Side-chain substitutions in a nanobody designed against a gluconate 2-dehydrogenase subunit 3 family protein

The target is a gluconate 2-dehydrogenase subunit 3 family protein from Pseudomonadota.

Target sequence: MSNEPLTALECSVLDRLADTLIPPARDAICASQAGVSGPLLVQAETYAPDLPGRLRAVVSEATGIEPAAALTALKLRDSAAYDAFCETIAAIYFLSPQVRATIGFAGREPKPARVEVSDLEDLLMPVLEAGFAPRAV

Starting nanobody, numbered sequentially rather than by an antibody scheme: QVQLVESGGGLVQAGGSLRLSCVVSGSVSNITFMGWYRQAPGKQRELVAAIINFGGTYYVDSVKGRFTISKDNAKKTVYLQMNSLKPEDTADYFCNLRSISLGLEAVWGQGTQVTVSS

This is the structural model for those sequences.
Amino acid sequence: MSNEPLTALECSVLDRLADTLIPPARDAICASQAGVSGPLLVQAETYAPDLPGRLRAVVSEATGIEPAAALTALKLRDSAAYDAFCETIAAIYFLSPQVRATIGFAGREPKPARVEVSDLEDLLMPVLEAGFAPRAV
Amino acid sequence: QVQLVESGGGLVQAGGSLRLSCVVSGSVSNITFMGWYRQAPGKQRELVAAIINFGGTYYVDSVKGRFTISKDNAKKTVYLQMNSLKPEDTADYFCNLRSISLGLEAVWGQGTQVTVSS
Repeated sequence: MSNEPLTALECSVLDRLADTLIPPARDAICASQAGVSGPLLVQAETYAPDLPGRLRAVVSEATGIEPAAALTALKLRDSAAYDAFCETIAAIYFLSPQVRATIGFAGREPKPARVEVSDLEDLLMPVLEAGFAPRAV
Repeated sequence: QVQLVESGGGLVQAGGSLRLSCVVSGSVSNITFMGWYRQAPGKQRELVAAIINFGGTYYVDSVKGRFTISKDNAKKTVYLQMNSLKPEDTADYFCNLRSISLGLEAVWGQGTQVTVSS
């Protein structure tokens, strides 16, 4: 149900949060320029169909709040959710061909090498926890 | 502050196997990329294998089916299992990570030499 596409406002909030985590650098684009709320999110949904709803949960609590303050509050309130959000944003970011070229991929996009469910487990596991909320459901 | 230490390199005959280890020490969180690169004499450093949490695993074509990257989160260690080694795999192998807590800037180890004799 809550897996409908993000609204333009939700994408704007998501992009501001993501750009706080992955700001522009000398030879690296920021998260929003890579398309984390746009084409890369659509691509990521093929691996995690409930991804829009999970992102919306963070976005809704951050709406109207300065992005760095919202991320700090999330980390203090729920460090596991913060870690999962960070990993999710970075995973989407690394789907970008431009980002991949920067880190030296040989001109090909990474492919999931495993069955879909197991690959999603790997994508969403925080450093401190074995389980991710969607698997528990 | 974050350090990567590789081990497990050495001399091996063609067809043999080696397992490289990369131990992460220091304070780092939200690791989102862990990779193995190699650099042969006179060549540019190339990405060999990587774990990208969302996109799964990546292997350069020349090692597919022979090399396997894996991690052990409890030990903060990344492995590269290298089977069916060929002389052209001879290189200095470097482990690399990127994390949100470090702004996705690369952290490199000092490398471990792999030499495959024919």

All structures and effects described here are model predictions, untested by experiment.

The first mutant, I100L in CDR3, is predicted to bind worse than the starting design. Ile100 of the binder rests against target Leu21, Ile22 and Cys86, whereas the leucine mutant cannot be placed reliably on the target. The two side chains are alike in size and hydrophobicity, which suggests that this site is sensitive to where the chain branches.

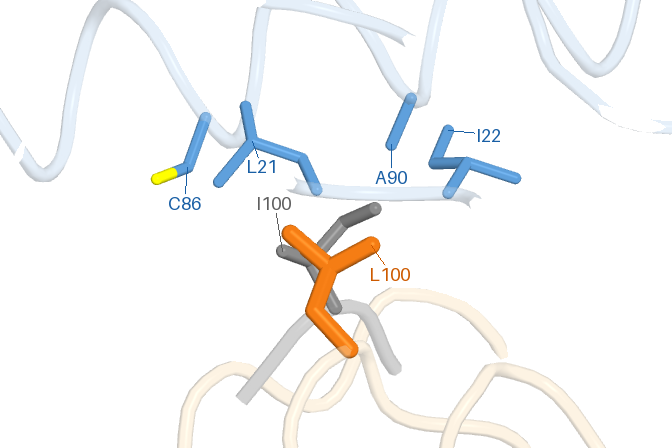
I100L beside target Leu21, Ile22 and Cys86, with the old side chain in gray, the new one in orange and target residues in blue. These views use one predicted model apiece and draw its polar contacts as dashes; the description keeps to bonds found in a majority of the models.

The CDR2 double substitution I52P/F54I is disfavored by the calculation. In the parent, Ile52 touches target Phe105 and Phe54 touches target Ala91; the mutant has no well-defined binding mode. Proline may distort the backbone, or isoleucine may be a poor replacement for the ring, but the effects cannot be separated.

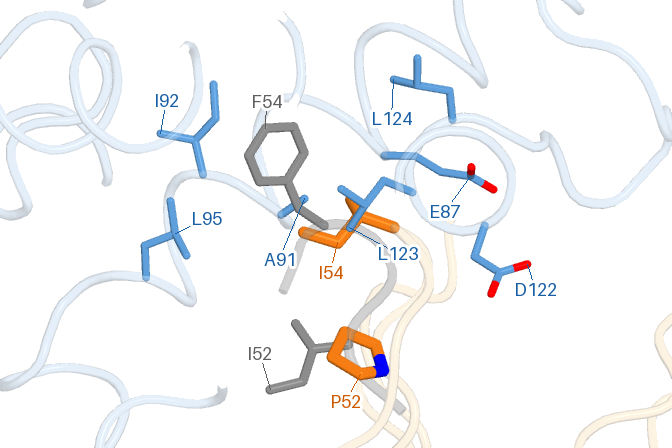
I52P/F54I laid onto the parent's pose, with target Glu87, Ala91, Leu123 and Leu124 among the residues shown.

With L104E, predicted affinity falls sharply. Leu104 in CDR3 lies against target Ile22 and Tyr93, and no convincing complex is obtained with glutamate in its place. A carboxylate is costly to strip of water, and this largely nonpolar surface probably offers little in return.

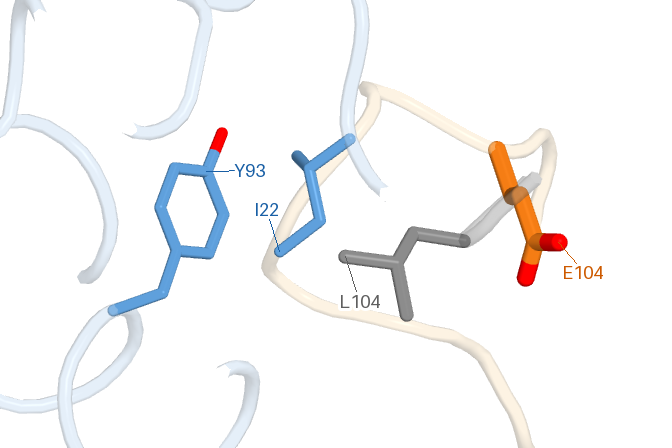
L104E laid onto the parent's pose beside target Ile22 and Tyr93.

The CDR1 mutant T32I is predicted to bind far better and becomes the parent. Thr32 touches only target Ala90, while isoleucine extends along the helical surface formed by target Glu87, Ala90 and Phe94. The binder shifts, bringing its Leu104 against Phe94 too. Exchanging a hydroxyl for more hydrocarbon plausibly covers this surface more completely.

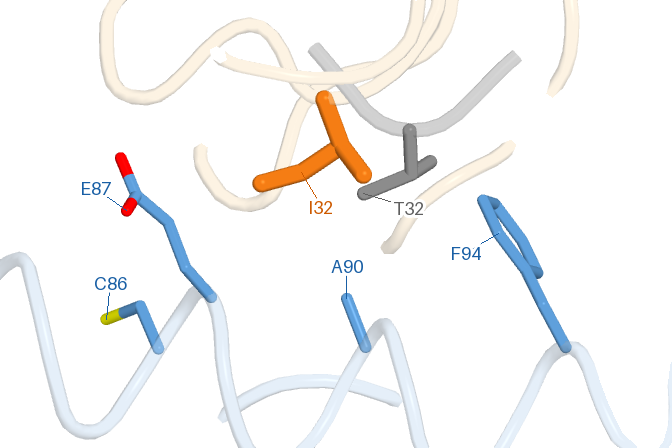
T32I with target Cys86, Glu87, Ala90 and Phe94.

At the next position, F33H is far inferior by the score. The parent's Phe33 sits among target Phe94, Ile103 and Phe105, and the histidine mutant has no dependable pose. Histidine retains a flat ring, but a smaller and more polar one, which seems ill suited to this hydrophobic cluster.

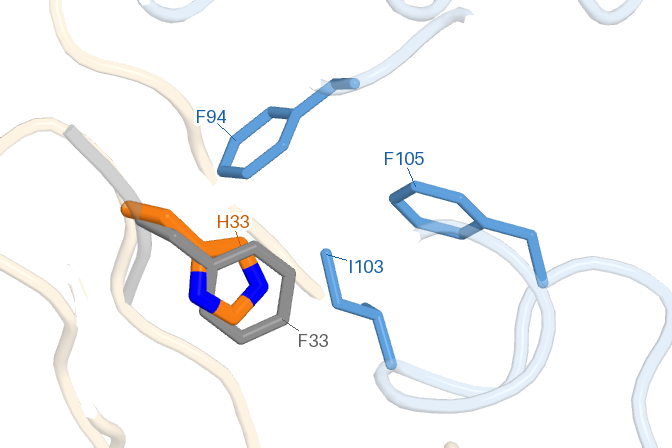
F33H laid onto the parent's pose among target Phe94, Ile103 and Phe105.

I100A is strongly disfavored by the calculation. In this parent Ile100 contacts target Leu21 and Cys86, and cutting it back to a methyl group leaves the binder's placement uncertain. Taken with the leucine result, this implies that the site needs bulk as well as a particular shape.

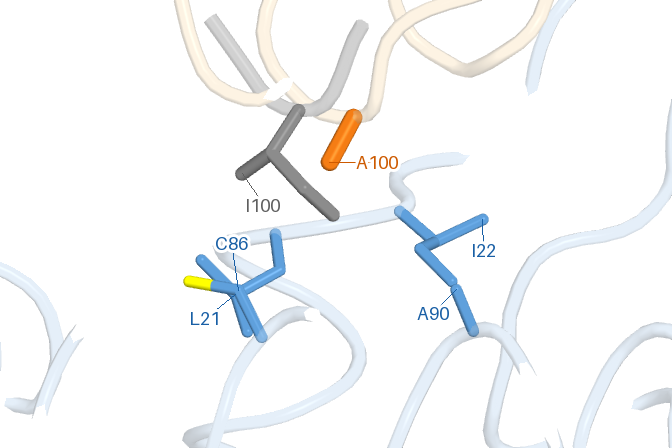
I100A with target Leu21, Ile22, Cys86 and Ala90.

Predicted affinity falls with N53F in CDR2. Asn53 touches target Glu87 and Val127, whereas phenylalanine spreads over target Ala90, Ala91, Phe94, Leu124 and Val127. As the binder moves, its Arg98 forms a salt bridge with target Asp27 and its Ile100 reaches target Ile22. However, binder Ile32 leaves Glu87, and binder Phe33 and Leu104 both leave Phe94. The new ring appears to gain its contacts at the expense of its neighbors.

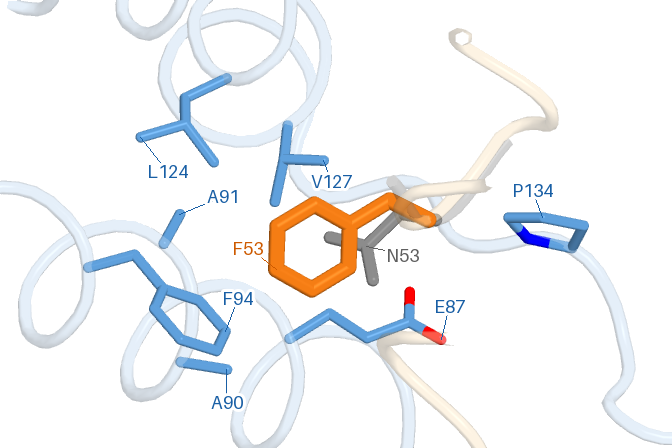
N53F with target Glu87, Ala90, Ala91, Phe94, Leu124 and Val127.

The F33I mutant is predicted to bind worse. Isoleucine only grazes target Phe94 and Ile103 and no longer reaches target Phe105, which meets binder Ala50 in a shifted pose. Hydrophobicity alone seems insufficient here without the reach and broad face of the phenyl ring.

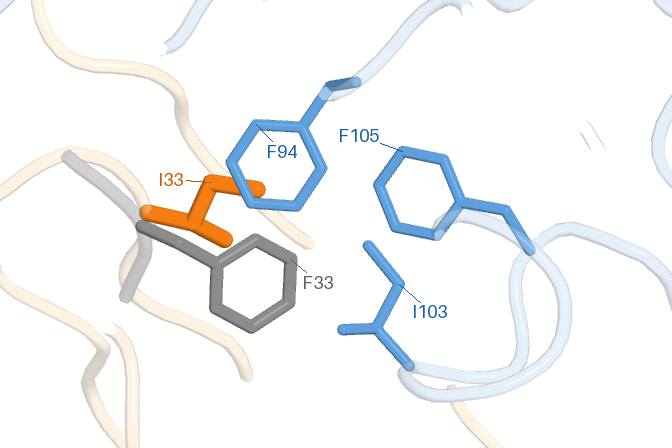
F33I with target Phe94, Ile103 and Phe105.

With F33Y, predicted affinity falls steeply. Tyrosine merely adds a hydroxyl to the ring that nestles among target Phe94, Ile103 and Phe105, yet no reliable complex results. The cluster may lack either room or a hydrogen-bonding partner for it. Both polar rings fare worse than isoleucine, pointing to a site intolerant of polarity.

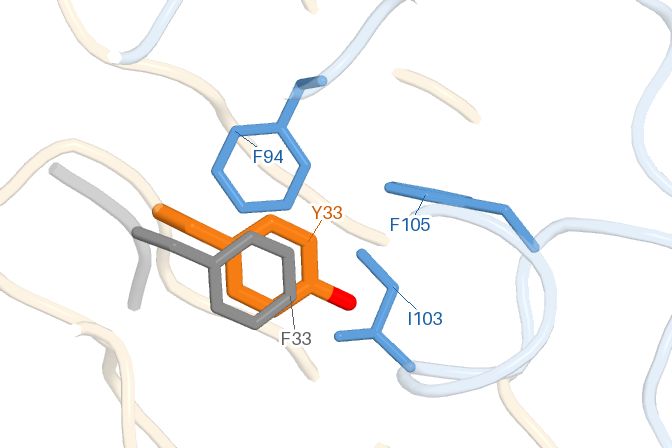
F33Y with target Phe94, Ile103 and Phe105.

F54W is favored by the calculation and is carried forward with T32I. Phe54 in the parent touches only target Glu87. The larger indole also reaches target Ala91, Leu124 and Val127, and the residue hydrogen-bonds to the backbone of target Leu123. Binder Asn53 gains a hydrogen bond to Glu87, although Phe33 loses touch with target Phe94. Tryptophan's wider surface and ring NH could both contribute.

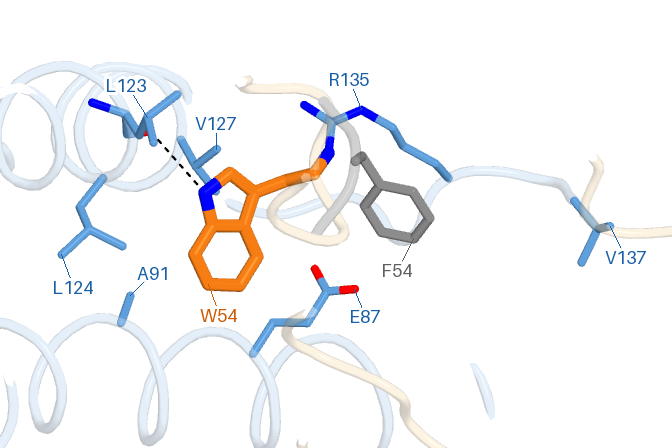
F54W with target Glu87, Ala91, Leu123, Leu124 and Val127.

The double mutant N53P/S99A is superior by the score, and both substitutions enter the parent. Pro53 trades the asparagine's hydrogen bond to target Glu87 for nonpolar contact with target Ala90, Ala91 and Phe94. Position 99 makes no persistent contact as either residue. In the adjusted pose, binder Asn30, Phe33 and Trp54 meet target Cys86, Phe94 and Ala48, respectively, while some other contacts lapse, including that of Ile32 with target Glu87. Proline supplies the visible change and may stiffen CDR2, but an indirect contribution from Ala99 cannot be excluded.

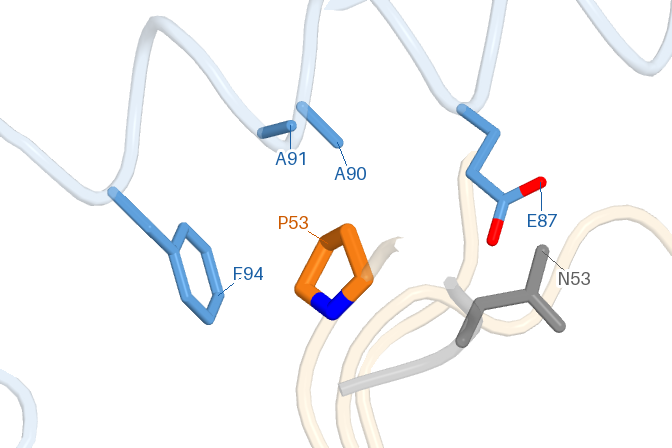
N53P with target Glu87, Ala90, Ala91 and Phe94, the old binder laid onto the new pose.

Repeated in this background, I100L is predicted to bind worse. Leucine retains the contacts with target Leu21 and Cys86 and adds target Ile22, but the binder moves and its Arg98 loses the salt bridge that this parent makes with target Asp27. Accommodating the different branching may therefore carry a cost elsewhere in CDR3.

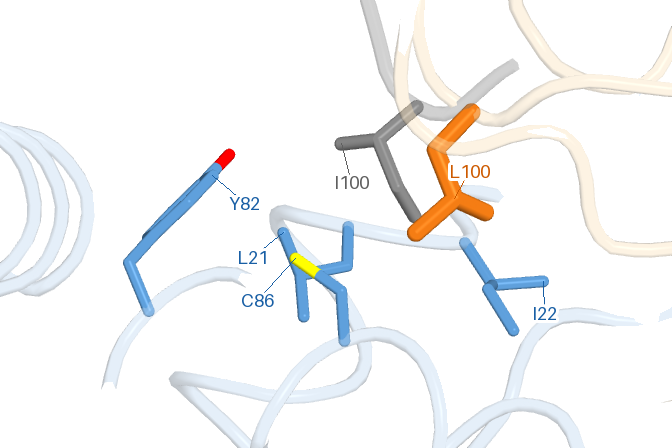
I100L with target Leu21, Ile22, Tyr82 and Cys86.

The calculation disfavors I32E/Y58H. Glu32 keeps contact with target Ala90 but not Phe94, and His58 stays against target Phe105 without the tyrosine's hydrogen bond to the backbone of target Ala106. The accompanying shift also breaks a backbone hydrogen bond between binder Trp54 and target Glu87. Either the new charge or the shorter ring could be responsible.

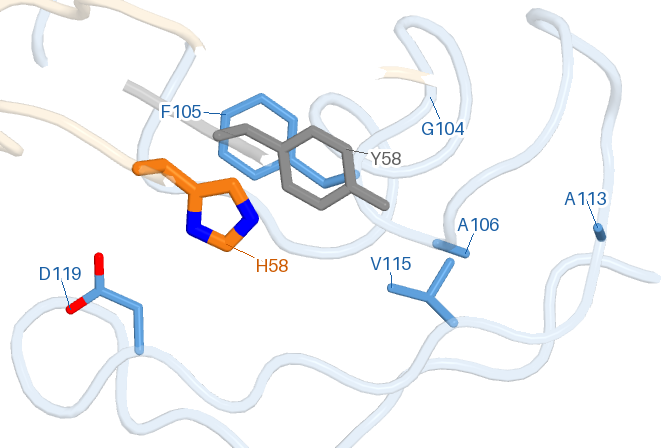
Y58H with target residues including Gly104, Phe105 and Ala106.

P53V is far inferior to the parent by the score. Valine touches target Glu87 instead of the patch of Ala90, Ala91 and Phe94 that proline covers. The binder's adjacent Trp54 gains target Pro126 but loses target Ala48 and its backbone hydrogen bond to Glu87. Since valine and phenylalanine are both nonpolar, proline's advantage probably lies in its compact ring and the loop conformation it imposes.

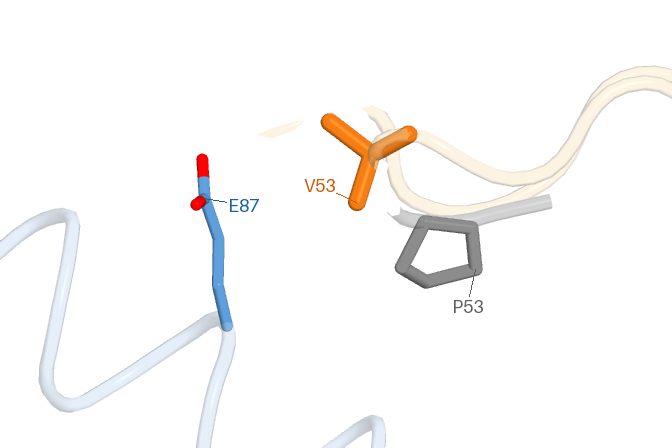
P53V beside target Glu87, the old binder laid onto the new pose.

The G55I mutant is predicted to bind much worse. Gly55 has no lasting contact, whereas isoleucine reaches target Ala91, Leu123, Leu124 and Val127. The pose changes, drawing Pro53 away from target Ala90 and Ala91, and Asn30 away from target Cys86. Glycine may serve by leaving space or by permitting a turn that isoleucine resists.

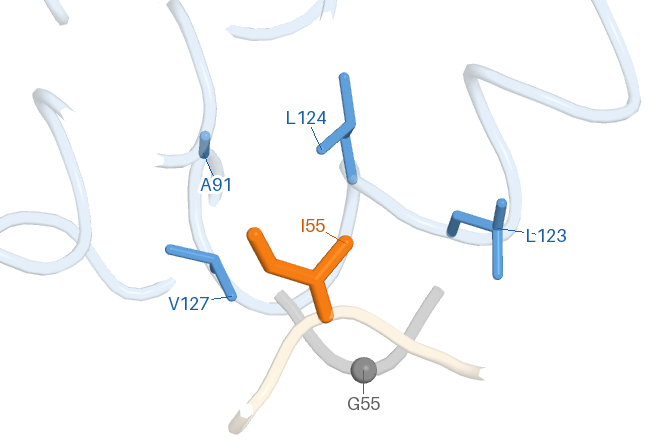
G55I with target Ala91, Leu123, Leu124 and Val127.

For W54V/Y58L, predicted affinity falls by a wide margin. Trp54 in the parent spans target Tyr47, Ala48, Glu87, Thr88 and Ala91; valine retains only Glu87, backbone hydrogen bond included. Leu58 still touches target Phe105 but loses the hydrogen bond to Ala106. Binder Phe33 and Arg98 also part from target Phe105 and Ile103, respectively. Both aromatic residues may matter, though their shares are unknown.

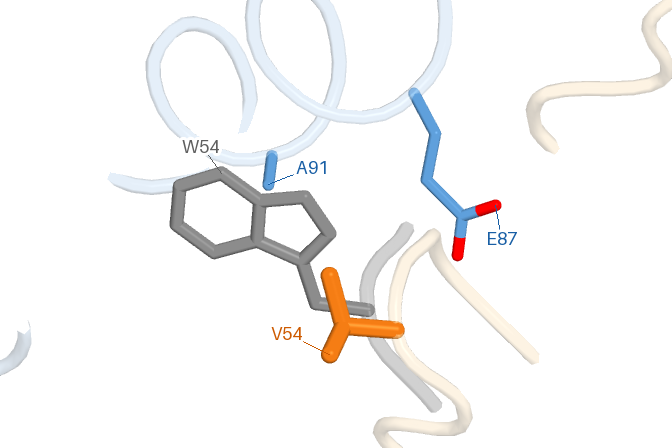
W54V with target Glu87 and Ala91, the old binder laid onto the new pose.

I32L leaves predicted affinity essentially unchanged, and the parent keeps isoleucine. Leucine holds target Ala90 and exchanges Phe94 for Cys86 and Glu87. In the shifted complex, gains such as Trp54 against target Val127 and Leu128 may offset losses such as the salt bridge from Arg98 to target Asp27. Position 32 thus appears less particular about branching than position 100.

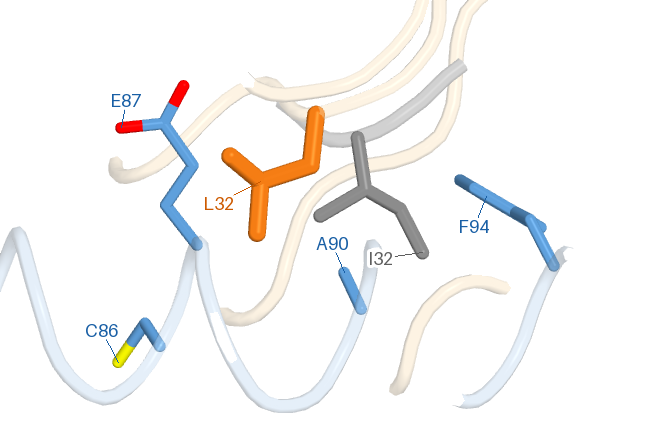
I32L with target Cys86, Glu87, Ala90 and Phe94.

Predicted affinity rises with L104V, which is retained. Valine stays against target Ile22 but gives up Tyr93, while the binder's neighboring Glu105 comes to touch target Ala25. A shorter side chain that remains nonpolar may let CDR3 settle more comfortably, although the contacts alone do not clearly explain the gain.

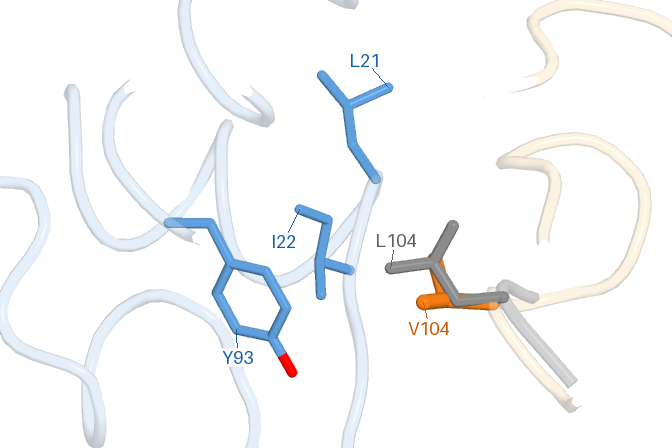
L104V with target Leu21, Ile22 and Tyr93.

The best design overall is T32I/N53P/F54W/S99A/L104V. Its interface is modelled with confidence, and it is predicted to bind far better than the starting nanobody.

Final sequence: QVQLVESGGGLVQAGGSLRLSCVVSGSVSNIIFMGWYRQAPGKQRELVAAIIPWGGTYYVDSVKGRFTISKDNAKKTVYLQMNSLKPEDTADYFCNLRAISLGVEAVWGQGTQVTVSS

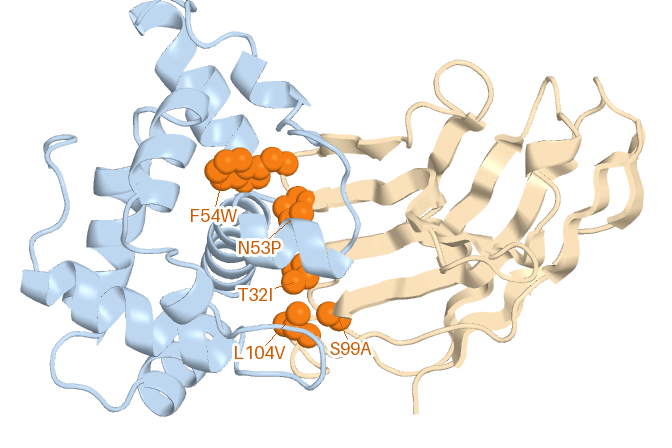
The final complex, with the target in pale blue, the binder in pale orange and side chains that differ from the start as orange spheres.

The predictions favor a binder that covers the target's helical surface from Cys86 to Phe94, and the nearby loops, with closely fitted nonpolar side chains. In CDR1, this means isoleucine or leucine at position 32 and phenylalanine at 33, the latter facing target Phe94, Ile103 and Phe105. In CDR2, the preferred combination is proline at 53, tested only alongside Ala99, a broad tryptophan at 54 and glycine at 55. In CDR3, isoleucine at 100 suits target Leu21 and Cys86, and a compact valine at 104 suits target Ile22.

Polar interactions complete the modelled interface: binder Asn30 with target Asp83, Arg98 with target Asp27, and Tyr37 and Tyr58 with the target backbone at Ile103 and Ala106, although none of these binder residues is varied alone. The calculations argue against polar rings or isoleucine at 33, glutamate at 104, leucine or alanine at 100, and replacing the aromatics at 54 and 58 together with smaller aliphatic residues. They also disfavor added bulk at 53 or 55, where new contacts appear to displace more useful ones.